# Exploring changes to a minibinder against a VapC toxin

The target is a type II toxin-antitoxin system VapC family toxin from a Nitrososphaerota archaeon.

Target sequence: MTRRWRFRETGDAKLSLNARSYAFDAGVIFLFYAGVPSVRAFFDRVFAGRASGFVSEVNLAEFYYKTAEKKGVDVAEIQYRQVRGSPLKVVAPDEDTTREAALWKFRNRTLSLADCFAIATWRERAQILLTTDSELAKLKGVKSEYISVP

Starting binder: DEERERLIARLRELAEALAELGPEHAEEYQQAVDVLAMPGDDPEGQAAQEIFLRYHVRKSERIIREARA

Predicted starting complex, target first:
Amino acid sequence: MTRRWRFRETGDAKLSLNARSYAFDAGVIFLFYAGVPSVRAFFDRVFAGRASGFVSEVNLAEFYYKTAEKKGVDVAEIQYRQVRGSPLKVVAPDEDTTREAALWKFRNRTLSLADCFAIATWRERAQILLTTDSELAKLKGVKSEYISVP
Amino acid sequence: DEERERLIARLRELAEALAELGPEHAEEYQQAVDVLAMPGDDPEGQAAQEIFLRYHVRKSERIIREARA
């Protein structure tokens, strides 16, 4: 048996695959492009129309610039356009979403602002937030599925 | 790998058909072009490309079938 990826399987992982809506942070999109099997399962559900997947414009911007840092702007632009043309629902924060993200940041200073927008997107639109950020995954009041980075 | 190459060839055919149908399908044409633009020497990009290919092939086939019905 060959080792491809290491991930943590929990009871929450089983419950997460029954959900009908997800919010994704940028880290999860990176793992999707890296071919991580546990992340691919969630994207398969969204691409099949069995669940909705939401990505904030803020988290998509983070995905873009970090991809550009790693692989160049040409790759980042291609992948950005692929996400926007996919079944993923890219959403712009409104006034209430922005206020909520700001309060999460104020109360949790170690979270990035982008993480706080992912939380706000989850709260408004989704049943579960998929994240690669272990500090985010520990927060009380946020229903999340932690995906370990291999 | 053979499946990915088959889907690539198929999506190229569908993109040409979308272009022939007219400008009301320009968005779907551009989405196909964006999936086909994946660099062949980027293993991570290749890992995701098959999922995008399957989705856009299925979507384009439906659109073309309905436009020609």

All structures and shifts in binding here are predictions, not measurements.

## Mutant 1: Asp34Lys/Gly45Lys

Would the starting binder, our first reference, bind better or worse after Asp34Lys/Gly45Lys?

Result: Far worse, by prediction. Binder Asp34 loses its salt bridge to target Arg81 and backbone hydrogen bond to target Gln82. Lysine puts a positive charge beside that arginine, probably repelling it, while binder Lys45 finds no steady partner.

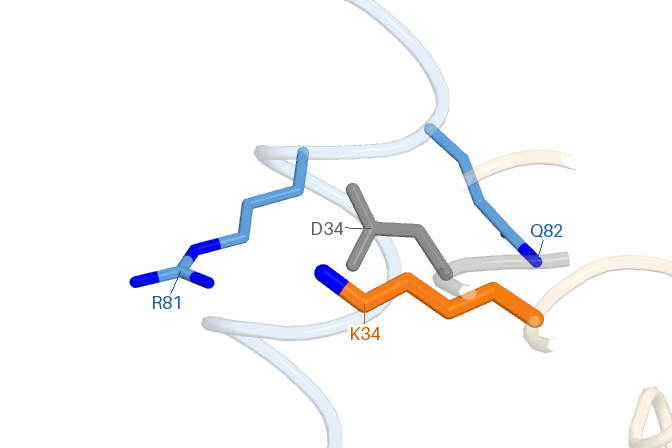
Asp34Lys beside target Arg81 and Gln82, with the old side chain gray, the new one orange and target residues blue. Here and below, any dashes link polar atoms that lie close in one sampled model; the text goes by what most predictions agree on, which may be fewer bonds.

## Mutant 2: Val35Thr/Glu44Gly

Val35Thr/Glu44Gly: keep or toss?

Result: Keep; predicted binding improves, and this becomes the reference. Binder position 35 only grazes target Gln82 either way. Glycine gives up glutamate's salt bridges to target Lys70 and Lys71, but may fit more comfortably beside target Ala34 and Gly35. Neither change is tested alone.

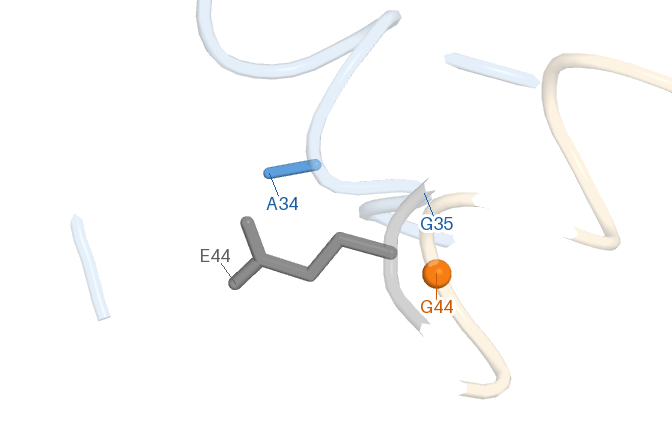
Glu44Gly near target Ala34 and Gly35, with the old binder overlaid on the new pose.

## Mutant 3: Tyr29Arg/Gly40Leu/Gly44Glu/Arg54Ala

Does Tyr29Arg/Gly40Leu/Gly44Glu/Arg54Ala improve binding?

Result: No, predicted binding is far worse. The binder's restored Glu44 rests against target Ala34 and Gly35, while the other three positions have no steady target contact before or after. Crowding at position 44 is one possible cause.

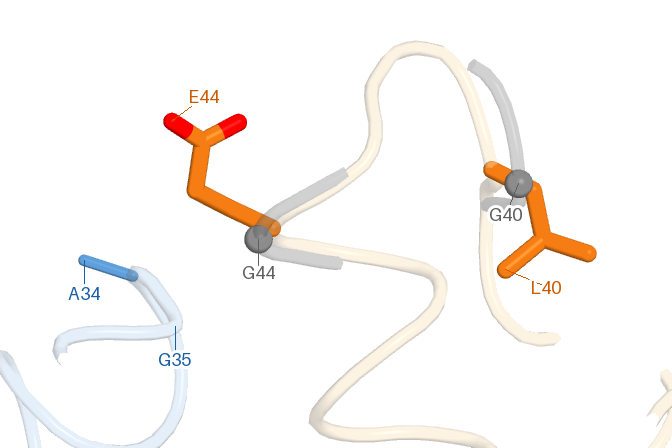
Gly44Glu and Gly40Leu, with target Ala34 and Gly35.

## Mutant 4: Gly44Trp/Tyr55Leu/His56Ser/Arg58Tyr

In which direction does Gly44Trp/Tyr55Leu/His56Ser/Arg58Tyr push binding?

Result: Sharply downward, as modelled. In the reference, binder Tyr55 lies against target Phe47, Ser86 and Pro87, and binder Arg58 hydrogen-bonds to that phenylalanine's backbone. The mutant cannot be placed reliably, so its contacts are unknown.

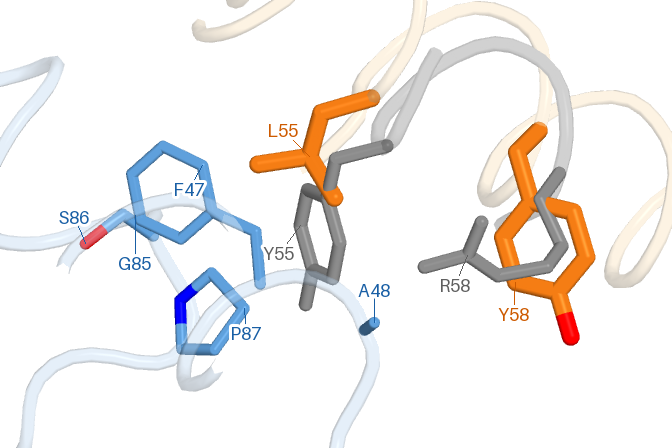
Tyr55Leu and Arg58Tyr, with target Phe47, Ser86 and Pro87.

## Mutant 5: Ile51Ser/Phe52Leu

Would binding be better or worse after Ile51Ser/Phe52Leu?

Result: Neither; it is predicted to be similar, so the reference stays. Both smaller side chains still reach target Phe32 and Phe47. Leucine loses contact with target Tyr33, while serine adds hydrogen bonds to target Arg40 and Asp44, perhaps compensating.

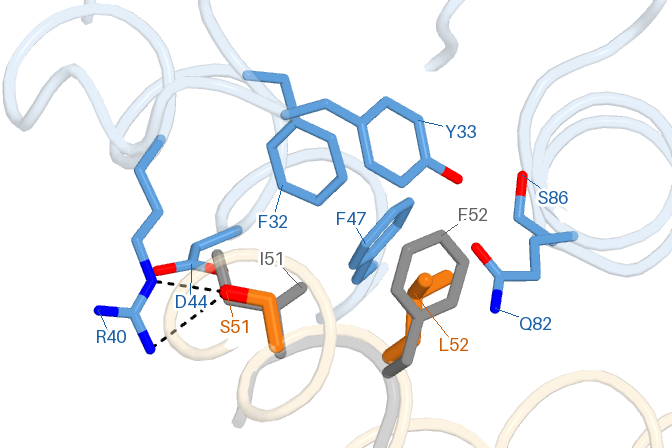
Ile51Ser/Phe52Leu among target Phe32, Tyr33, Arg40, Asp44 and Phe47.

## Mutant 6: Gln30Val/Asp34Gly/Tyr55Ala/Arg58Val

Keep or toss Gln30Val/Asp34Gly/Tyr55Ala/Arg58Val?

Result: Toss; computed binding worsens greatly, and no dependable bound structure emerges. The changes remove the charge that pairs with target Arg81 and the ring that covers target Phe47 and Pro87, plausibly weakening the hold of two binder helices at once.

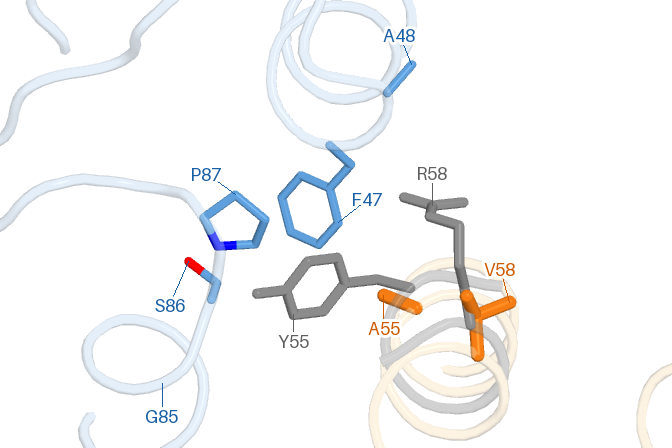
Tyr55Ala and Arg58Val, with target Phe47 and Pro87.

## Mutant 7: Met38Phe/Ala47Arg/Ile51Asn/Arg58Gln

Does Met38Phe/Ala47Arg/Ile51Asn/Arg58Gln strengthen binding?

Result: No, it is expected to bind worse. Binder Phe38 preserves methionine's contacts, and binder Asn51 hydrogen-bonds to target Asp44. However, the new arginine brings like charge near target Arg40, and the glutamine loses the bond to target Phe47's backbone. Either could hurt.

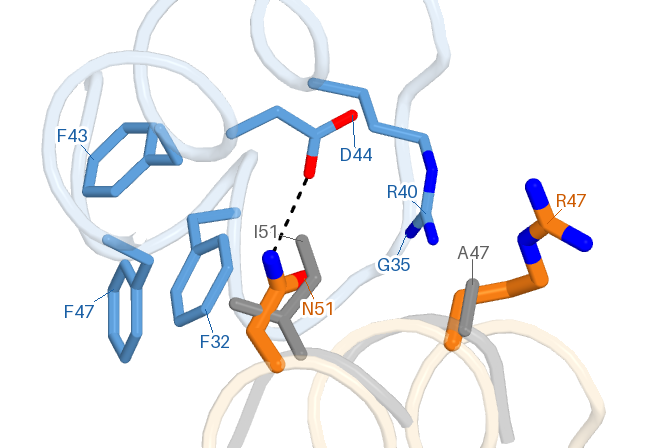
Ile51Asn and Ala47Arg near target Arg40, Asp44 and Phe47.

## Mutant 8: Gln49Glu/Ile51Ser

Which way does Gln49Glu/Ile51Ser move binding?

Result: Steeply downward, by prediction. Serine again hydrogen-bonds to target Arg40 and Asp44. Since mutant 5 tolerates it, suspicion falls on binder Glu49, although neither residue at that position steadily touches the target.

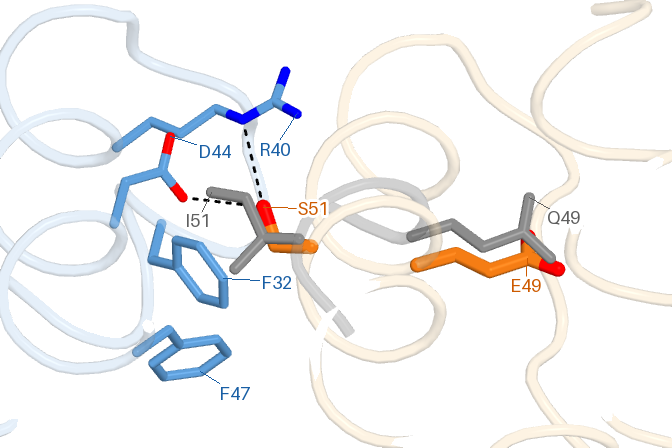
Gln49Glu/Ile51Ser, with target Phe32, Arg40, Asp44 and Phe47.

## Mutant 9: Gly40Thr/Gln49Glu

Would the binder fare better or worse with Gly40Thr/Gln49Glu?

Result: Far worse, as computed. Neither position engages the target before or after, though binder Asp34 shifts its packing from target Ile78 and Gln82 to Arg81. Gln49Glu is again suspect, but the contacts offer no clear explanation.

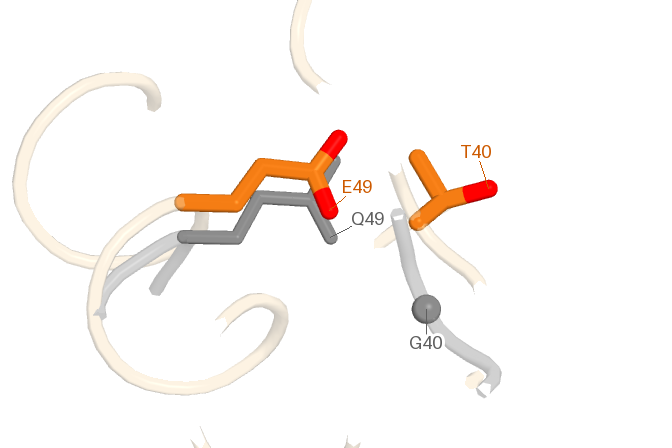
Gly40Thr/Gln49Glu, with no target residue near enough to draw.

## Mutant 10: Met38Val/Gln49Glu

Met38Val/Gln49Glu: keep or toss?

Result: Toss; predicted binding worsens. Binder Met38 reaches from its loop to target Tyr33 and Gln82, contacts the shorter valine loses. Any cost of that loss cannot be separated from the effect of Gln49Glu.

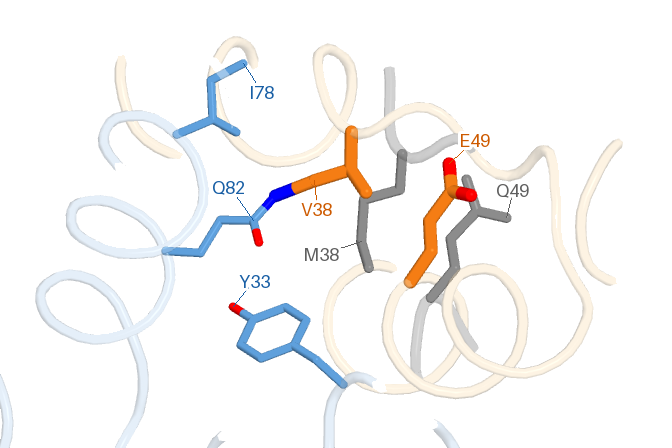
Met38Val/Gln49Glu, with target Tyr33, Ile78 and Gln82.

## Mutant 11: Gly44Leu/Ile51Gln

Does Gly44Leu/Ile51Gln help binding?

Result: No, modelled binding is much worse. Binder Gln51 retains isoleucine's packing partners and adds a hydrogen bond to target Asp44. The likelier problem is leucine, which presses on target Ala34 where glycine only brushes it.

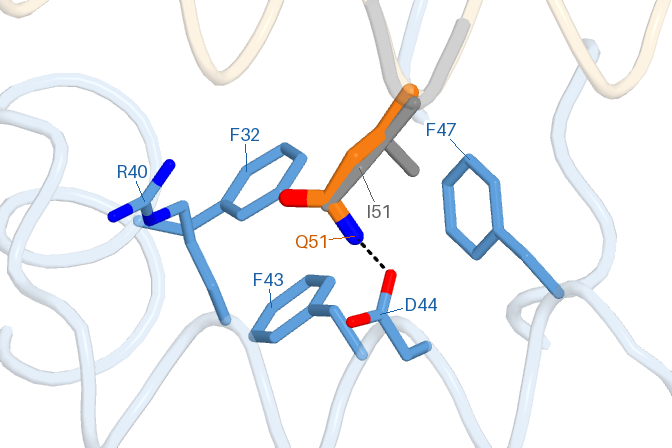
Ile51Gln among target Phe32, Arg40, Asp44 and Phe47.

## Mutant 12: Gln30Trp/Gly44Trp/Ala47Asp/Phe52His

Where does Gln30Trp/Gly44Trp/Ala47Asp/Phe52His send binding?

Result: Far downward, by prediction. Aspartate gains a salt bridge to target Arg40 and histidine a hydrogen bond to target Tyr33, but binder position 30 loses target Arg81. Bulk against target Gly35 and Pro37, or a polar ring against the target's phenylalanines, may outweigh the new bonds.

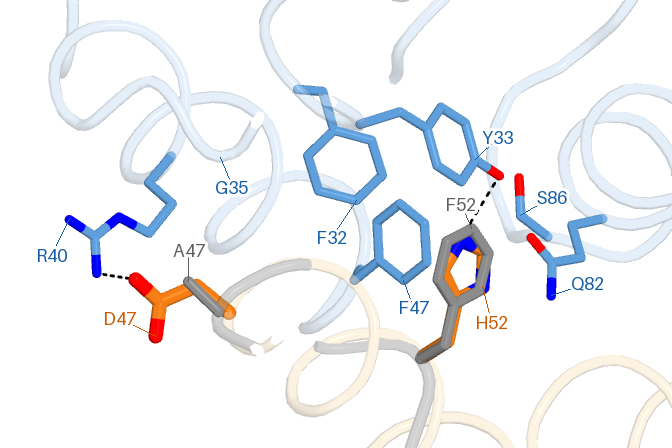
Phe52His and Ala47Asp near target Phe32, Tyr33, Arg40 and Phe47.

## Mutant 13: Met38Ile/Tyr55Met/Arg58His/Lys59Leu

Is binding better or worse after Met38Ile/Tyr55Met/Arg58His/Lys59Leu?

Result: Much worse, as predicted, with the binder's placement uncertain. As in mutants 4 and 6, binder Tyr55 and Arg58 are both replaced, suggesting that their hold around target Phe47 and Pro87 helps seat the helix.

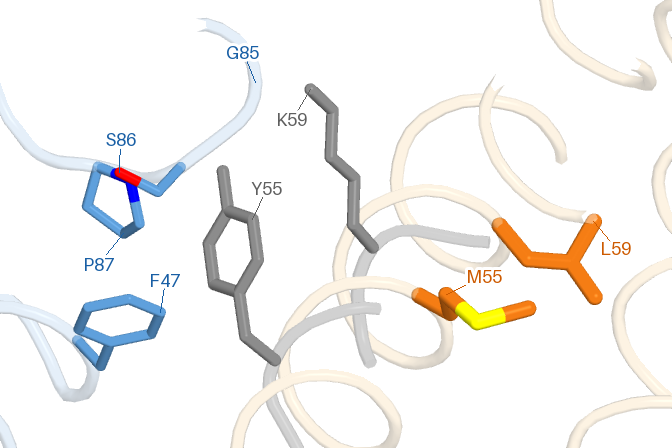
Tyr55Met and Lys59Leu overlaid on the reference pose, near target Phe47, Gly85 and Pro87.

## Mutant 14: Glu28Pro/Gly45Glu/Glu50Lys/Ile51Ser

Keep or toss Glu28Pro/Gly45Glu/Glu50Lys/Ile51Ser?

Result: Keep; computed binding improves, making this the new reference. Where glycine only grazes target Tyr33, binder Glu45 bonds to it backbone to backbone, forms a salt bridge with target Lys71 and hydrogen-bonds to target Gln79. Serine bonds to target Asp44, while binder positions 28 and 50 make no steady target contact. Glu45 plausibly contributes, but no mutant isolates it.

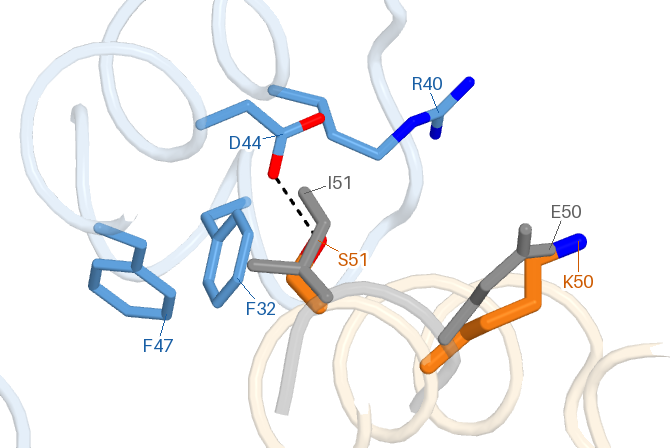
Ile51Ser and Glu50Lys, with target Phe32, Arg40, Asp44 and Phe47.

## Mutant 15: Gly44Glu/Glu45Gly/Phe52Leu/Tyr55Trp

Does Gly44Glu/Glu45Gly/Phe52Leu/Tyr55Trp tighten binding?

Result: No, predicted binding falls sharply. Leucine and tryptophan retain most of the old packing. Moving the binder's glutamate from 45 to 44, however, sacrifices its bonds to target Tyr33, Lys71 and Gln79, suggesting that the charge's exact location matters.

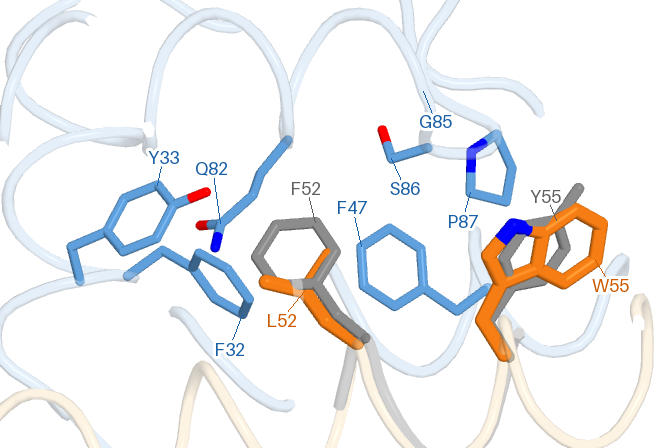
Phe52Leu and Tyr55Trp near target Phe32, Phe47 and Pro87.

## Mutant 16: Gly44His/Glu45Gln/Ala48Pro/Tyr55Lys

In which direction does Gly44His/Glu45Gln/Ala48Pro/Tyr55Lys push binding?

Result: Strongly downward, as modelled, without a trustworthy bound structure. The binder loses the charge facing target Lys71 and the ring on target Pro87. Proline may also distort the helix where alanine nestles against target Phe32 and Tyr33.

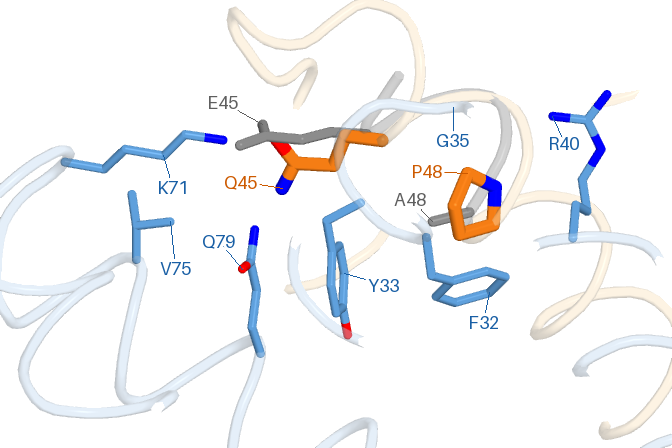
Glu45Gln and Ala48Pro overlaid on the reference pose, near target Phe32, Tyr33, Lys71 and Gln79.

## Mutant 17: Gly44Asp/Ala47Asp/Ser51Ile/Ile63Val

Would Gly44Asp/Ala47Asp/Ser51Ile/Ile63Val bind better or worse?

Result: Far worse, by prediction. Binder Asp47 gains a salt bridge to target Arg40, but hydrogen bonds to target Asp44 and the backbones of target Tyr33 and Phe47 disappear. The new side chain against target Ala34 may nudge the helix out of position.

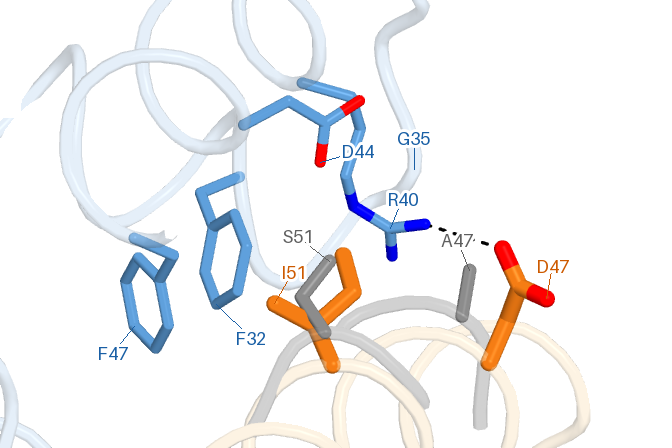
Ser51Ile and Ala47Asp near target Arg40, Asp44 and Phe47.

## Mutant 18: Gly44Pro/Phe52Leu

Gly44Pro/Phe52Leu: keep or toss?

Result: Toss; expected binding is much weaker. Proline leans on target Ala34, and binder Glu45 loses its backbone bond to target Tyr33. Leucine keeps most of phenylalanine's contacts and is tolerated in mutant 5, so proline seems the likelier cause.

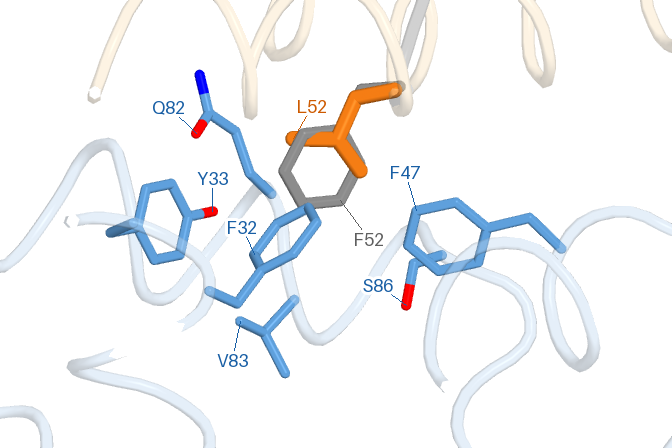
Phe52Leu among target Phe32, Tyr33, Phe47 and Gln82.

## What the predictions favor

The best design is mutant 14, predicted to bind far better than the start. It carries Val35Thr/Glu44Gly together with Glu28Pro/Gly45Glu/Glu50Lys/Ile51Ser.

Final binder: DEERERLIARLRELAEALAELGPEHAEPYQQAVDTLAMPGDDPGEQAAQKSFLRYHVRKSERIIREARA

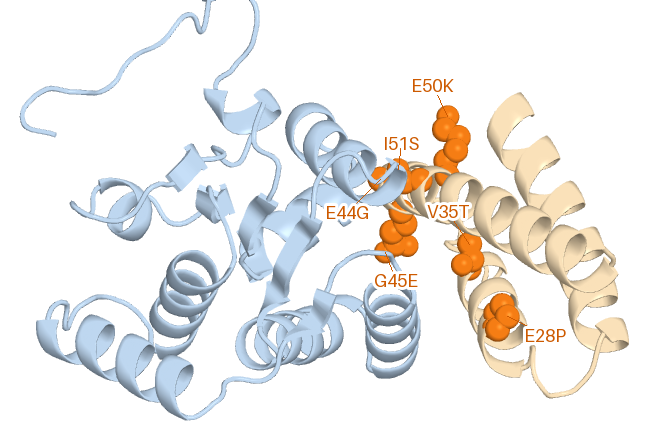
The final complex, with the target pale blue, the binder pale orange and side chains that differ from the start as orange spheres.

The binder's third helix carries most of the confidently modelled interface. The predictions favor a small Ala48 and a hydrophobic Phe52 against the target's aromatic patch of Phe32, Tyr33 and Phe47. Farther along, they favor binder Tyr55 on target Pro87 and binder Arg58 bonding to target Phe47's backbone.

Around that core, they favor matched polar partners: binder Asp34 for target Arg81, and binder Glu45 for target Lys71 and Gln79. A small polar Ser51 suits target Asp44, though its own benefit is unproven.

They also favor glycine at binder position 44, since every mutant replacing it fares far worse. Other things to avoid are positive charges beside target Arg81 or Arg40, glutamate at binder position 49, and losing the aromatic ring at binder position 55. Because every mutant combines changes, these preferences remain inferences.